A phenylalanine at one end of a leucine-rich helix is the landmark of this site, on a histidine phosphatase family protein from Paenibacillus. Beside that greasy helix lies a region rich in arginines, and a three-helix minibinder of 68 residues spans both. All structures and outcomes here come from computer prediction and have not been tested at the bench.

Target sequence: MRSIGLVRHFRVVVRRPKRAWLTAEQFNAWMDLYDYADIEPADFDPNGQEWDECISSDLPRAAATAGGIFSGTVRYTDKLREIKFAAVNLPGVRLHYNLWLLLGRLAWYFGHRSQPEGRQATEHRAREVADLLQTEYSAANVLTVTHGAFMQVLVKELRTRGYKGSRILHPRNGKLYLFQFEGD

Starting binder: DDDDDDDDDEKSRRVNEAIERYKAAIQRAYLEGDDPKAFRLGFELYDYISDLLGGDDDAFDDIIDVLL

Co-folded model of the target and the binder:
């Protein structure tokens, strides 16, 4: 029985600005800082099995997680990166961090040009990952280390292809989510 | 403990429902090229979600970071 194990990277150590009023540039600078922050290592439960392969996002927080949970050679791809979000175009405006976050997520969903990557591009990238998993990793139990928002898009694609797994309303850091093809 | 996960899942469900109520209006605003209207609807949605979460900024960030 061959399994895909999805894992969201361990929690990063950097605290997000909670009560700061940020310009778009300050929000974007913070997002870049987050991309390279260290993780807080935690316990990993492999669900009672050995994992044959590990593929990971090449972003440092995912790579560090993969190295902590898998003892073999980890293979990296930028196709597993988090969705690159950016501040919407509100020049001269200061907003709370979480308002910039919400506006950016909405802009991503509707494919607005303010975002480096729109929803359709992310869905295409998820299809490429699913293709890779079904071809180059089809004979393996494979750990797939990625990020919270991208995981949601990838899970939708896997389910479209007939994979079954636990419902994921809110991906938890470092938690293993198992997916298996129904026809096997 | 799995109880905390269930509570966070319920909050995420309620936030997602709120977002779904606004999607059509925000989409229409963007299709019309009315970015200011799309932003105003986003501000209204922000206030609604914030009230729904009792002003918990950590919950807001954690949920929005993985939604949509």
């Amino acid at each position: 029985m061959r399994s895909i194990g999805l894992v969201r990277h361990f929690r990063v150590v950097v605290r997000r600005p909670k009560r700061a009023w940020l310009t778009a540039e300050q929000f974007n600078a913070w997002m870049d800082l987050y991309d390279y922050a260290d993780i807080e290592p935690a316990d990993f439960d492999p669900n009672g099995q050995e994992w044959d392969e590990c593929i990971s996002s090449d972003l440092p927080r995912a790579a560090a997680t993969a190295g902590g949970i898998f003892s073999g050679t980890v293979r990296y791809t930028d196709k597993l990166r988090e969705i690159k979000f950016a501040a919407v175009n509100l020049p001269g405006v200061r907003l709370h961090y979480n308002l910039w976050l919400l506006l950016g997520r909405l802009a991503w969903y509707f494919g607005h040009r303010s975002q480096p990557e729109g929803r359709q591009a992310t869905e295409h990238r998820a299809r490429e990952v699913a293709d890779l998993l079904q071809t180059e990793y089809s004979a393996a139990n494979v750990l797939t280390v990625t990020h919270g928002a991208f995981m949601q898009v990838l899970v939708k694609e896997l389910r479209t292809r007939g994979y079954k797994g636990s419902r994921i309303l809110h991906p938890r850091n470092g938690k293993l989510y198992l997916f298996q093809f129904e026809g096997d | 403990d799995d109880d905390d996960d269930d509570d966070d899942d319920e909050k995420s469900r309620r936030v997602n429902e709120a977002i779904e109520r606004y999607k059509a209006a925000i989409q229409r605003a963007y299709l019309e090229g009315d970015d200011p209207k799309a932003f105003r609807l986003g501000f209204e949605l922000y206030d609604y979600i914030s009230d729904l979460l009792g002003g918990d900024d950590d919950a807001f960030d954690d949920i929005i970071d993985v939604l949509l």

The phenylalanine is the target's F110, which the binder's first helix meets with K23, I26, Q27 and Y30. The second helix covers the target's leucines, and the acidic third runs from target N98 toward R8, R16 and R105. Each candidate mutates the best binder so far, the parent, and is compared with it.

Due to D5W, the first candidate's interaction is predicted to be undermined. In the binder's first helix, D5 lies against target R172 and forms salt bridges with it and K175. Tryptophan finds no lasting contact, so it seems to give up charge pairing for nothing. The starting design remains the parent.

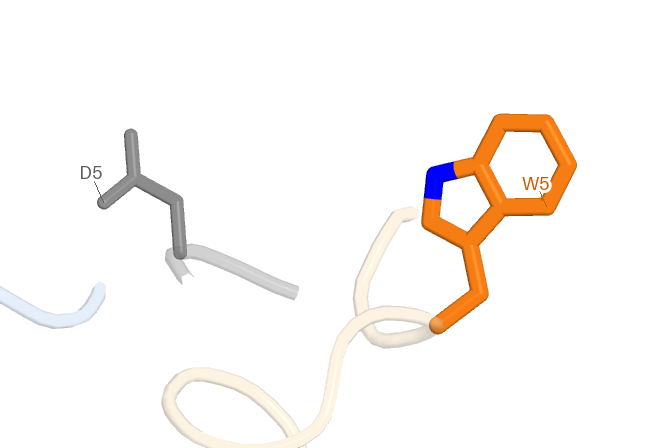
D5W with the old binder overlaid on the new pose, old side chain gray and new orange; target residues, blue in these close-ups, are too distant to appear here. Here and below, any dashes link polar atoms that lie close in one sampled model; the description keeps to bonds found in a majority of the models.

The D61R variant, modelled in complex with the target, is seemingly a stronger binder. On the third helix, aspartate touches only target Y97, whereas arginine reaches both Y97 and R16, and binder D57 gains a hydrogen bond to target H96. Placing a positive charge beside R16 should cost something, but the longer side chain's packing and the new bond may outweigh it. This candidate becomes the parent.

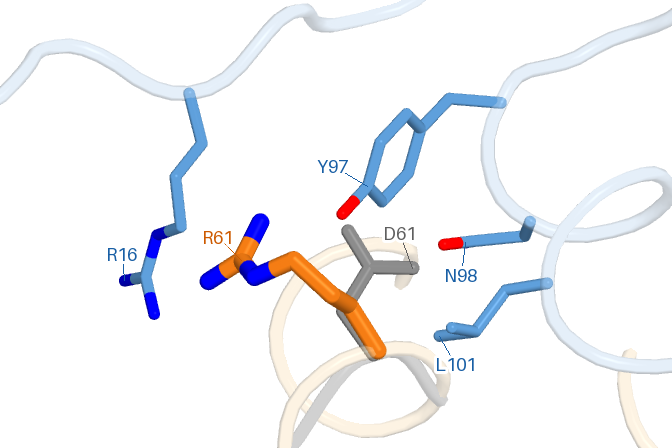
D61R with target R16, Y97, N98 and L101.

The V66T variant's modelled grip on the target is looser than before. Near the binder's C-terminus, threonine keeps valine's contacts with target G148, H170 and P171 and the backbone hydrogen bond to Q152. The losses are remote: binder D5 gives up a hydrogen bond to target R172 and a salt bridge to K175, and D9 its salt bridge to R172. A hydroxyl may suit this spot less than a methyl, though the local contacts do not show why. V66 stays.

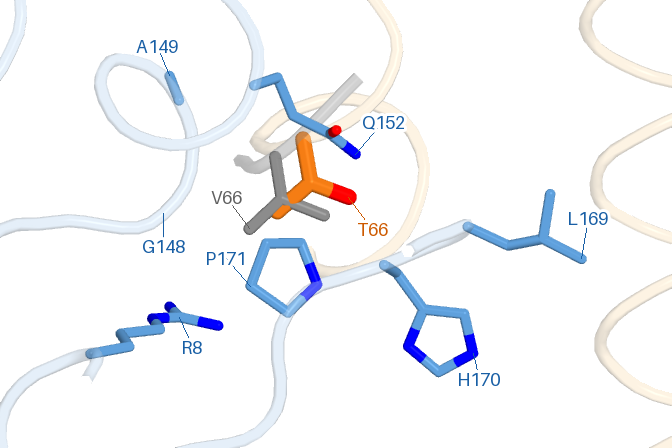
V66T among target G148, Q152, H170 and P171.

Following R13L, the complex is predicted to be equally stable. Binder R13, in the first helix, only grazes target L169, and leucine makes no persistent contact, so there is apparently little at stake here. The parent is unchanged.

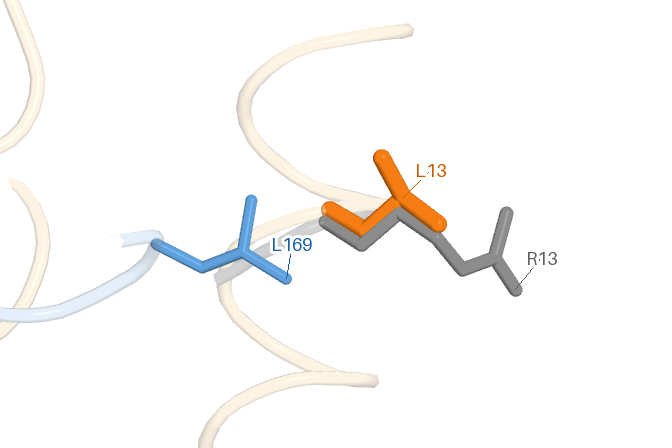
R13L near target L169.

With F60H, the computed affinity for the target falls. The third helix's F60 rests on target N98 and L102, and histidine keeps only N98. New contacts elsewhere, including a salt bridge from binder D62 to target R15, do not rescue it. A polar ring is probably a poor neighbour for the leucine surface, and F60 is retained.

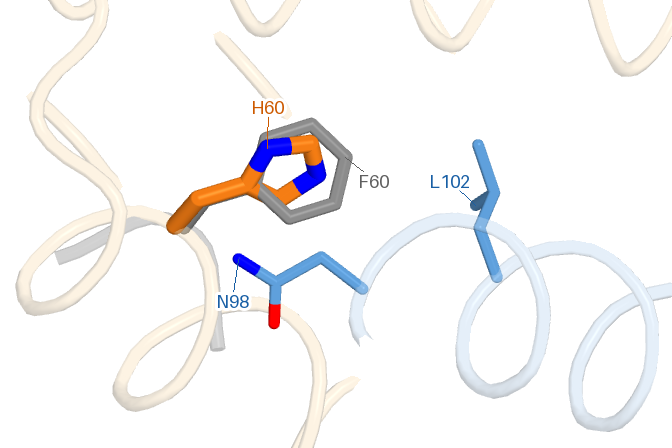
F60H with target N98 and L102.

Due to D57H and V66A together, the modelled interaction is undermined. At the start of the third helix, histidine preserves the aspartate's hydrogen bonds to target H96 and N98. Alanine, however, loses all of valine's contacts with target G148, Q152, H170 and P171, and binder D5 lets go of target K175. The shrunken side chain is the likelier culprit, but the pair does not isolate it. Neither mutation is kept.

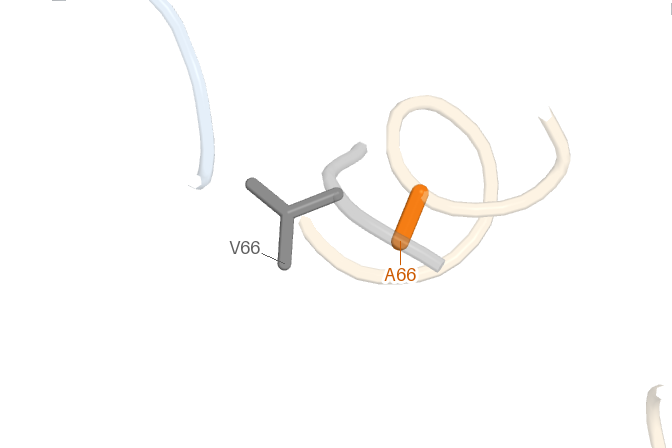
V66A with the old binder overlaid on the new pose, and no target residue near enough to draw.

The Y46F variant, modelled with the target, appears no different as a binder. Phenylalanine on the second helix keeps tyrosine's packing against target N98 and L99 and adds H96. The hydroxyl makes no hydrogen bond to the target in this parent, which may be why it is dispensable. The parent stands.

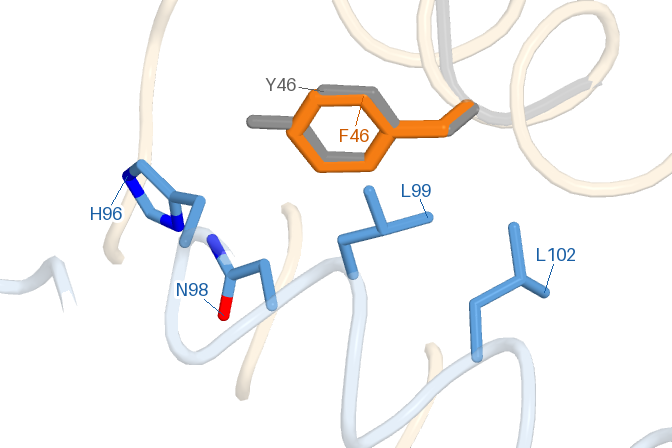
Y46F against target H96, N98 and L99.

The D9Y variant's predicted grip is no tighter or looser than before. Tyrosine still lies against target L169 but cannot make aspartate's salt bridge to R172, and binder D5 loses its backbone hydrogen bond to that arginine. Binder S12 now touches L169 too, so extra packing may offset the polar losses. The mutation is not carried forward.

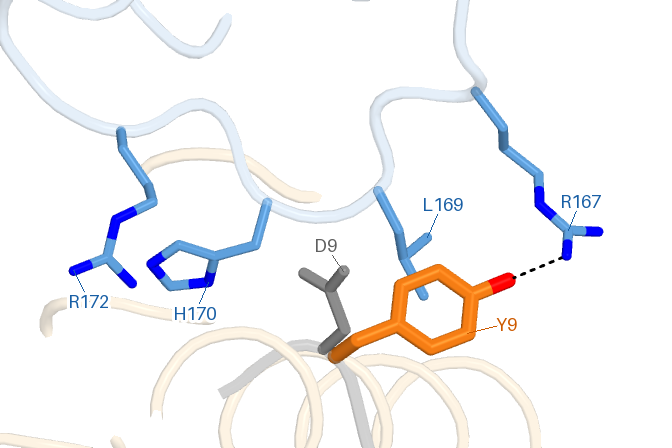
D9Y near target L169, H170 and R172.

Following F60M, the modelled complex is equally stable. Like histidine, methionine keeps target N98 and loses L102, while binder F43 picks up target L90. Losing L102 therefore cannot by itself explain the histidine result, and a nonpolar side chain seems to matter more here than a ring. The parent keeps F60.

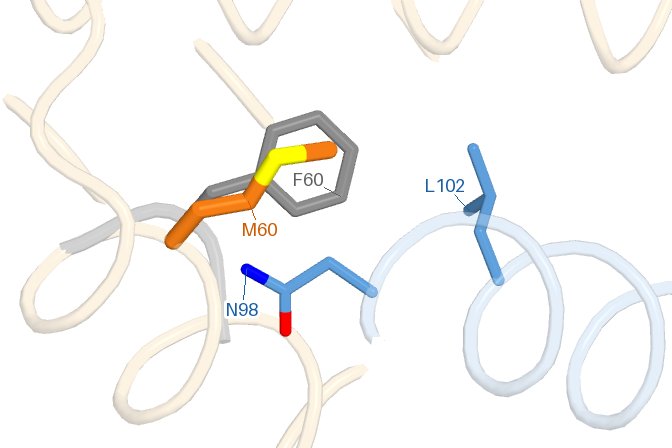
F60M with target N98 and L102.

With D8Q and F43L, the predicted affinity stays where it was. In the first helix, glutamine trades the salt bridge to target R172 for contact with H170. In the second, F43 covers target L95, L99 and L103, whereas leucine merely brushes L99. Binder F39 moves from target V88 to L103, perhaps compensating, and the D5 bridge to target K175 and the V66 hydrogen bond to target Q152 disappear. The two mutations could be masking each other, and neither is adopted.

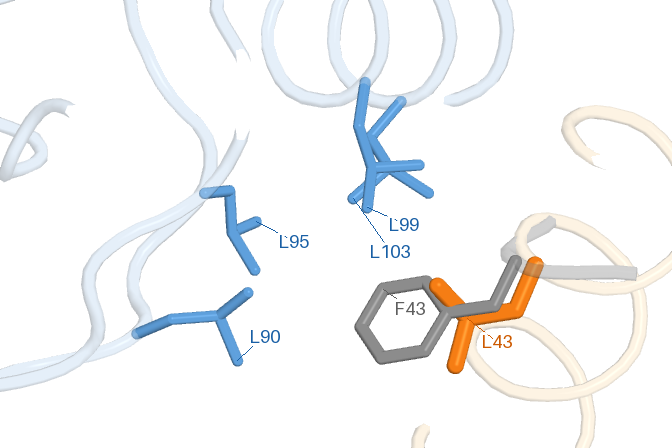
F43L facing target L90, L95, L99 and L103.

Due to K23L, the first helix loses a charge, and the predicted interaction is undisturbed. Leucine lies on target Y109 and F110 just as lysine does, suggesting that these rings mainly use the hydrocarbon part of the side chain. Farther off, binder R61 moves from target R16 toward R15 and D62 pairs with target R11, with no net benefit. K23 stays.

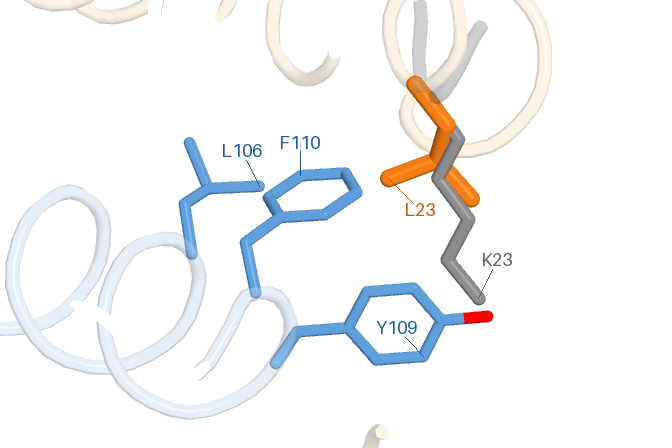
K23L against target Y109 and F110.

The variant carrying D4M and D57A, modelled in the complex, seems neither a stronger nor a weaker binder. Binder D4 scarcely reaches target R172, and methionine settles on nothing. Alanine gives up D57's packing and hydrogen bond with target H96 but keeps the backbone bond to N98. Binder D62 gains a salt bridge to target R15, while D5 loses target K175 and L45 loses target L106. The H96 bond looks expendable, at least in this combination, and the parent is unchanged.

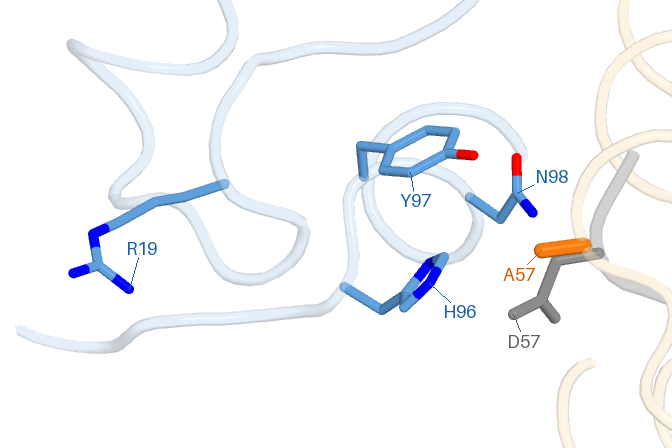
D57A with target H96, Y97 and N98.

The grip of the D8M and I26L variant is predicted to be tighter than before. Methionine leaves aspartate's salt bridge to target R172 and lies against H170, while leucine, farther along the first helix, keeps isoleucine's partners, target L106 and F110. Binder Y30 gains target A107 and D65 pairs with target R8. Against that, binder D5, S12 and K23 lose contact with target K175, H170 and F110, respectively. Better nonpolar fit is a plausible reason, but neither mutation is tested alone, and glutamine at position 8 also reached H170 in a candidate that gained nothing. Both mutations enter the parent.

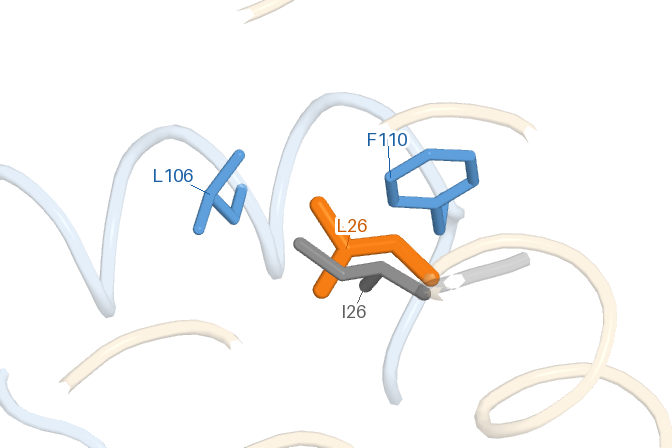
I26L against target L106 and F110.

Following F43T, the complex is computed to be equally stable. The phenylalanine's broad contact with target L95, L99 and L103 dwindles to a light touch on the last two. The contacts do not explain why this costs so little, but it agrees with the earlier candidate containing F43L. The parent retains F43.

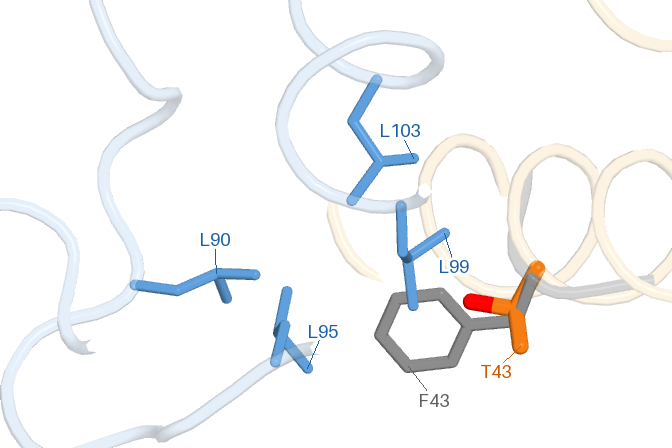
F43T facing target L90, L95, L99 and L103.

With G42S, the predicted affinity holds steady. Glycine in the second helix skims target L99, L102, L103 and L106, and serine rests on L103. Binder F39 also gains L103, while Y30 loses target A107. There seems to be room for a small side chain but no reward for this polar one, so it is not kept.

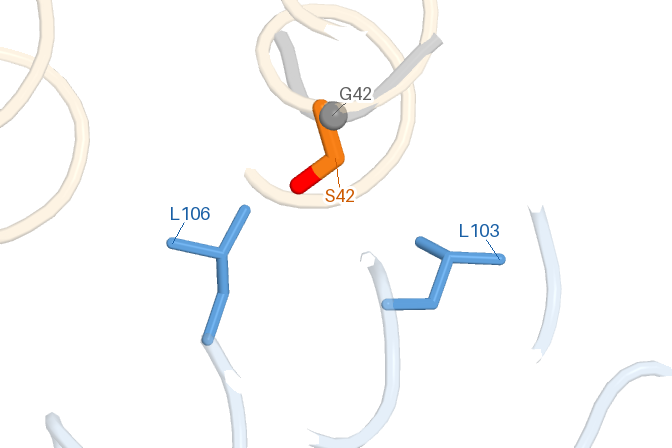
G42S beside target L103 and L106.

The best design overall carries D8M, I26L and D61R. It is predicted to bind far better than the start, and its interface is modelled with confidence.

Final binder: DDDDDDDMDEKSRRVNEAIERYKAALQRAYLEGDDPKAFRLGFELYDYISDLLGGDDDAFRDIIDVLL

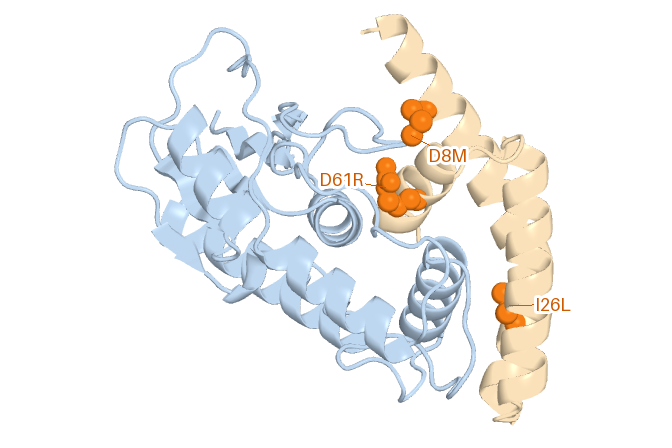
The final complex, target pale blue and binder pale orange, with side chains that differ from the start as orange spheres.

The predictions favor a binder that covers the target's leucine-rich helix with nonpolar side chains and meets its arginines with acids. Binder L26 and Y30 sit against target F110, and F39, L45, Y46, F60, I64 and L68 line the leucines, though several of these are never varied. Position 60 does best with something hydrophobic, phenylalanine or methionine, and position 66 with valine against target G148 and P171. Binder D5 is worth keeping for target R172, and D58, D62 and D65 pair with target R16, R11, R15, R8 and R105. Charge matching is not the whole story, since arginine is favored over aspartate at 61, beside target Y97, and methionine at 8 is favored in company with leucine at 26.

Positions 13, 23, 42, 43 and 46, and the acid at 9, tolerate the replacements tried without predicted gain. The changes to avoid are tryptophan at 5, histidine at 60, and threonine or probably alanine at 66.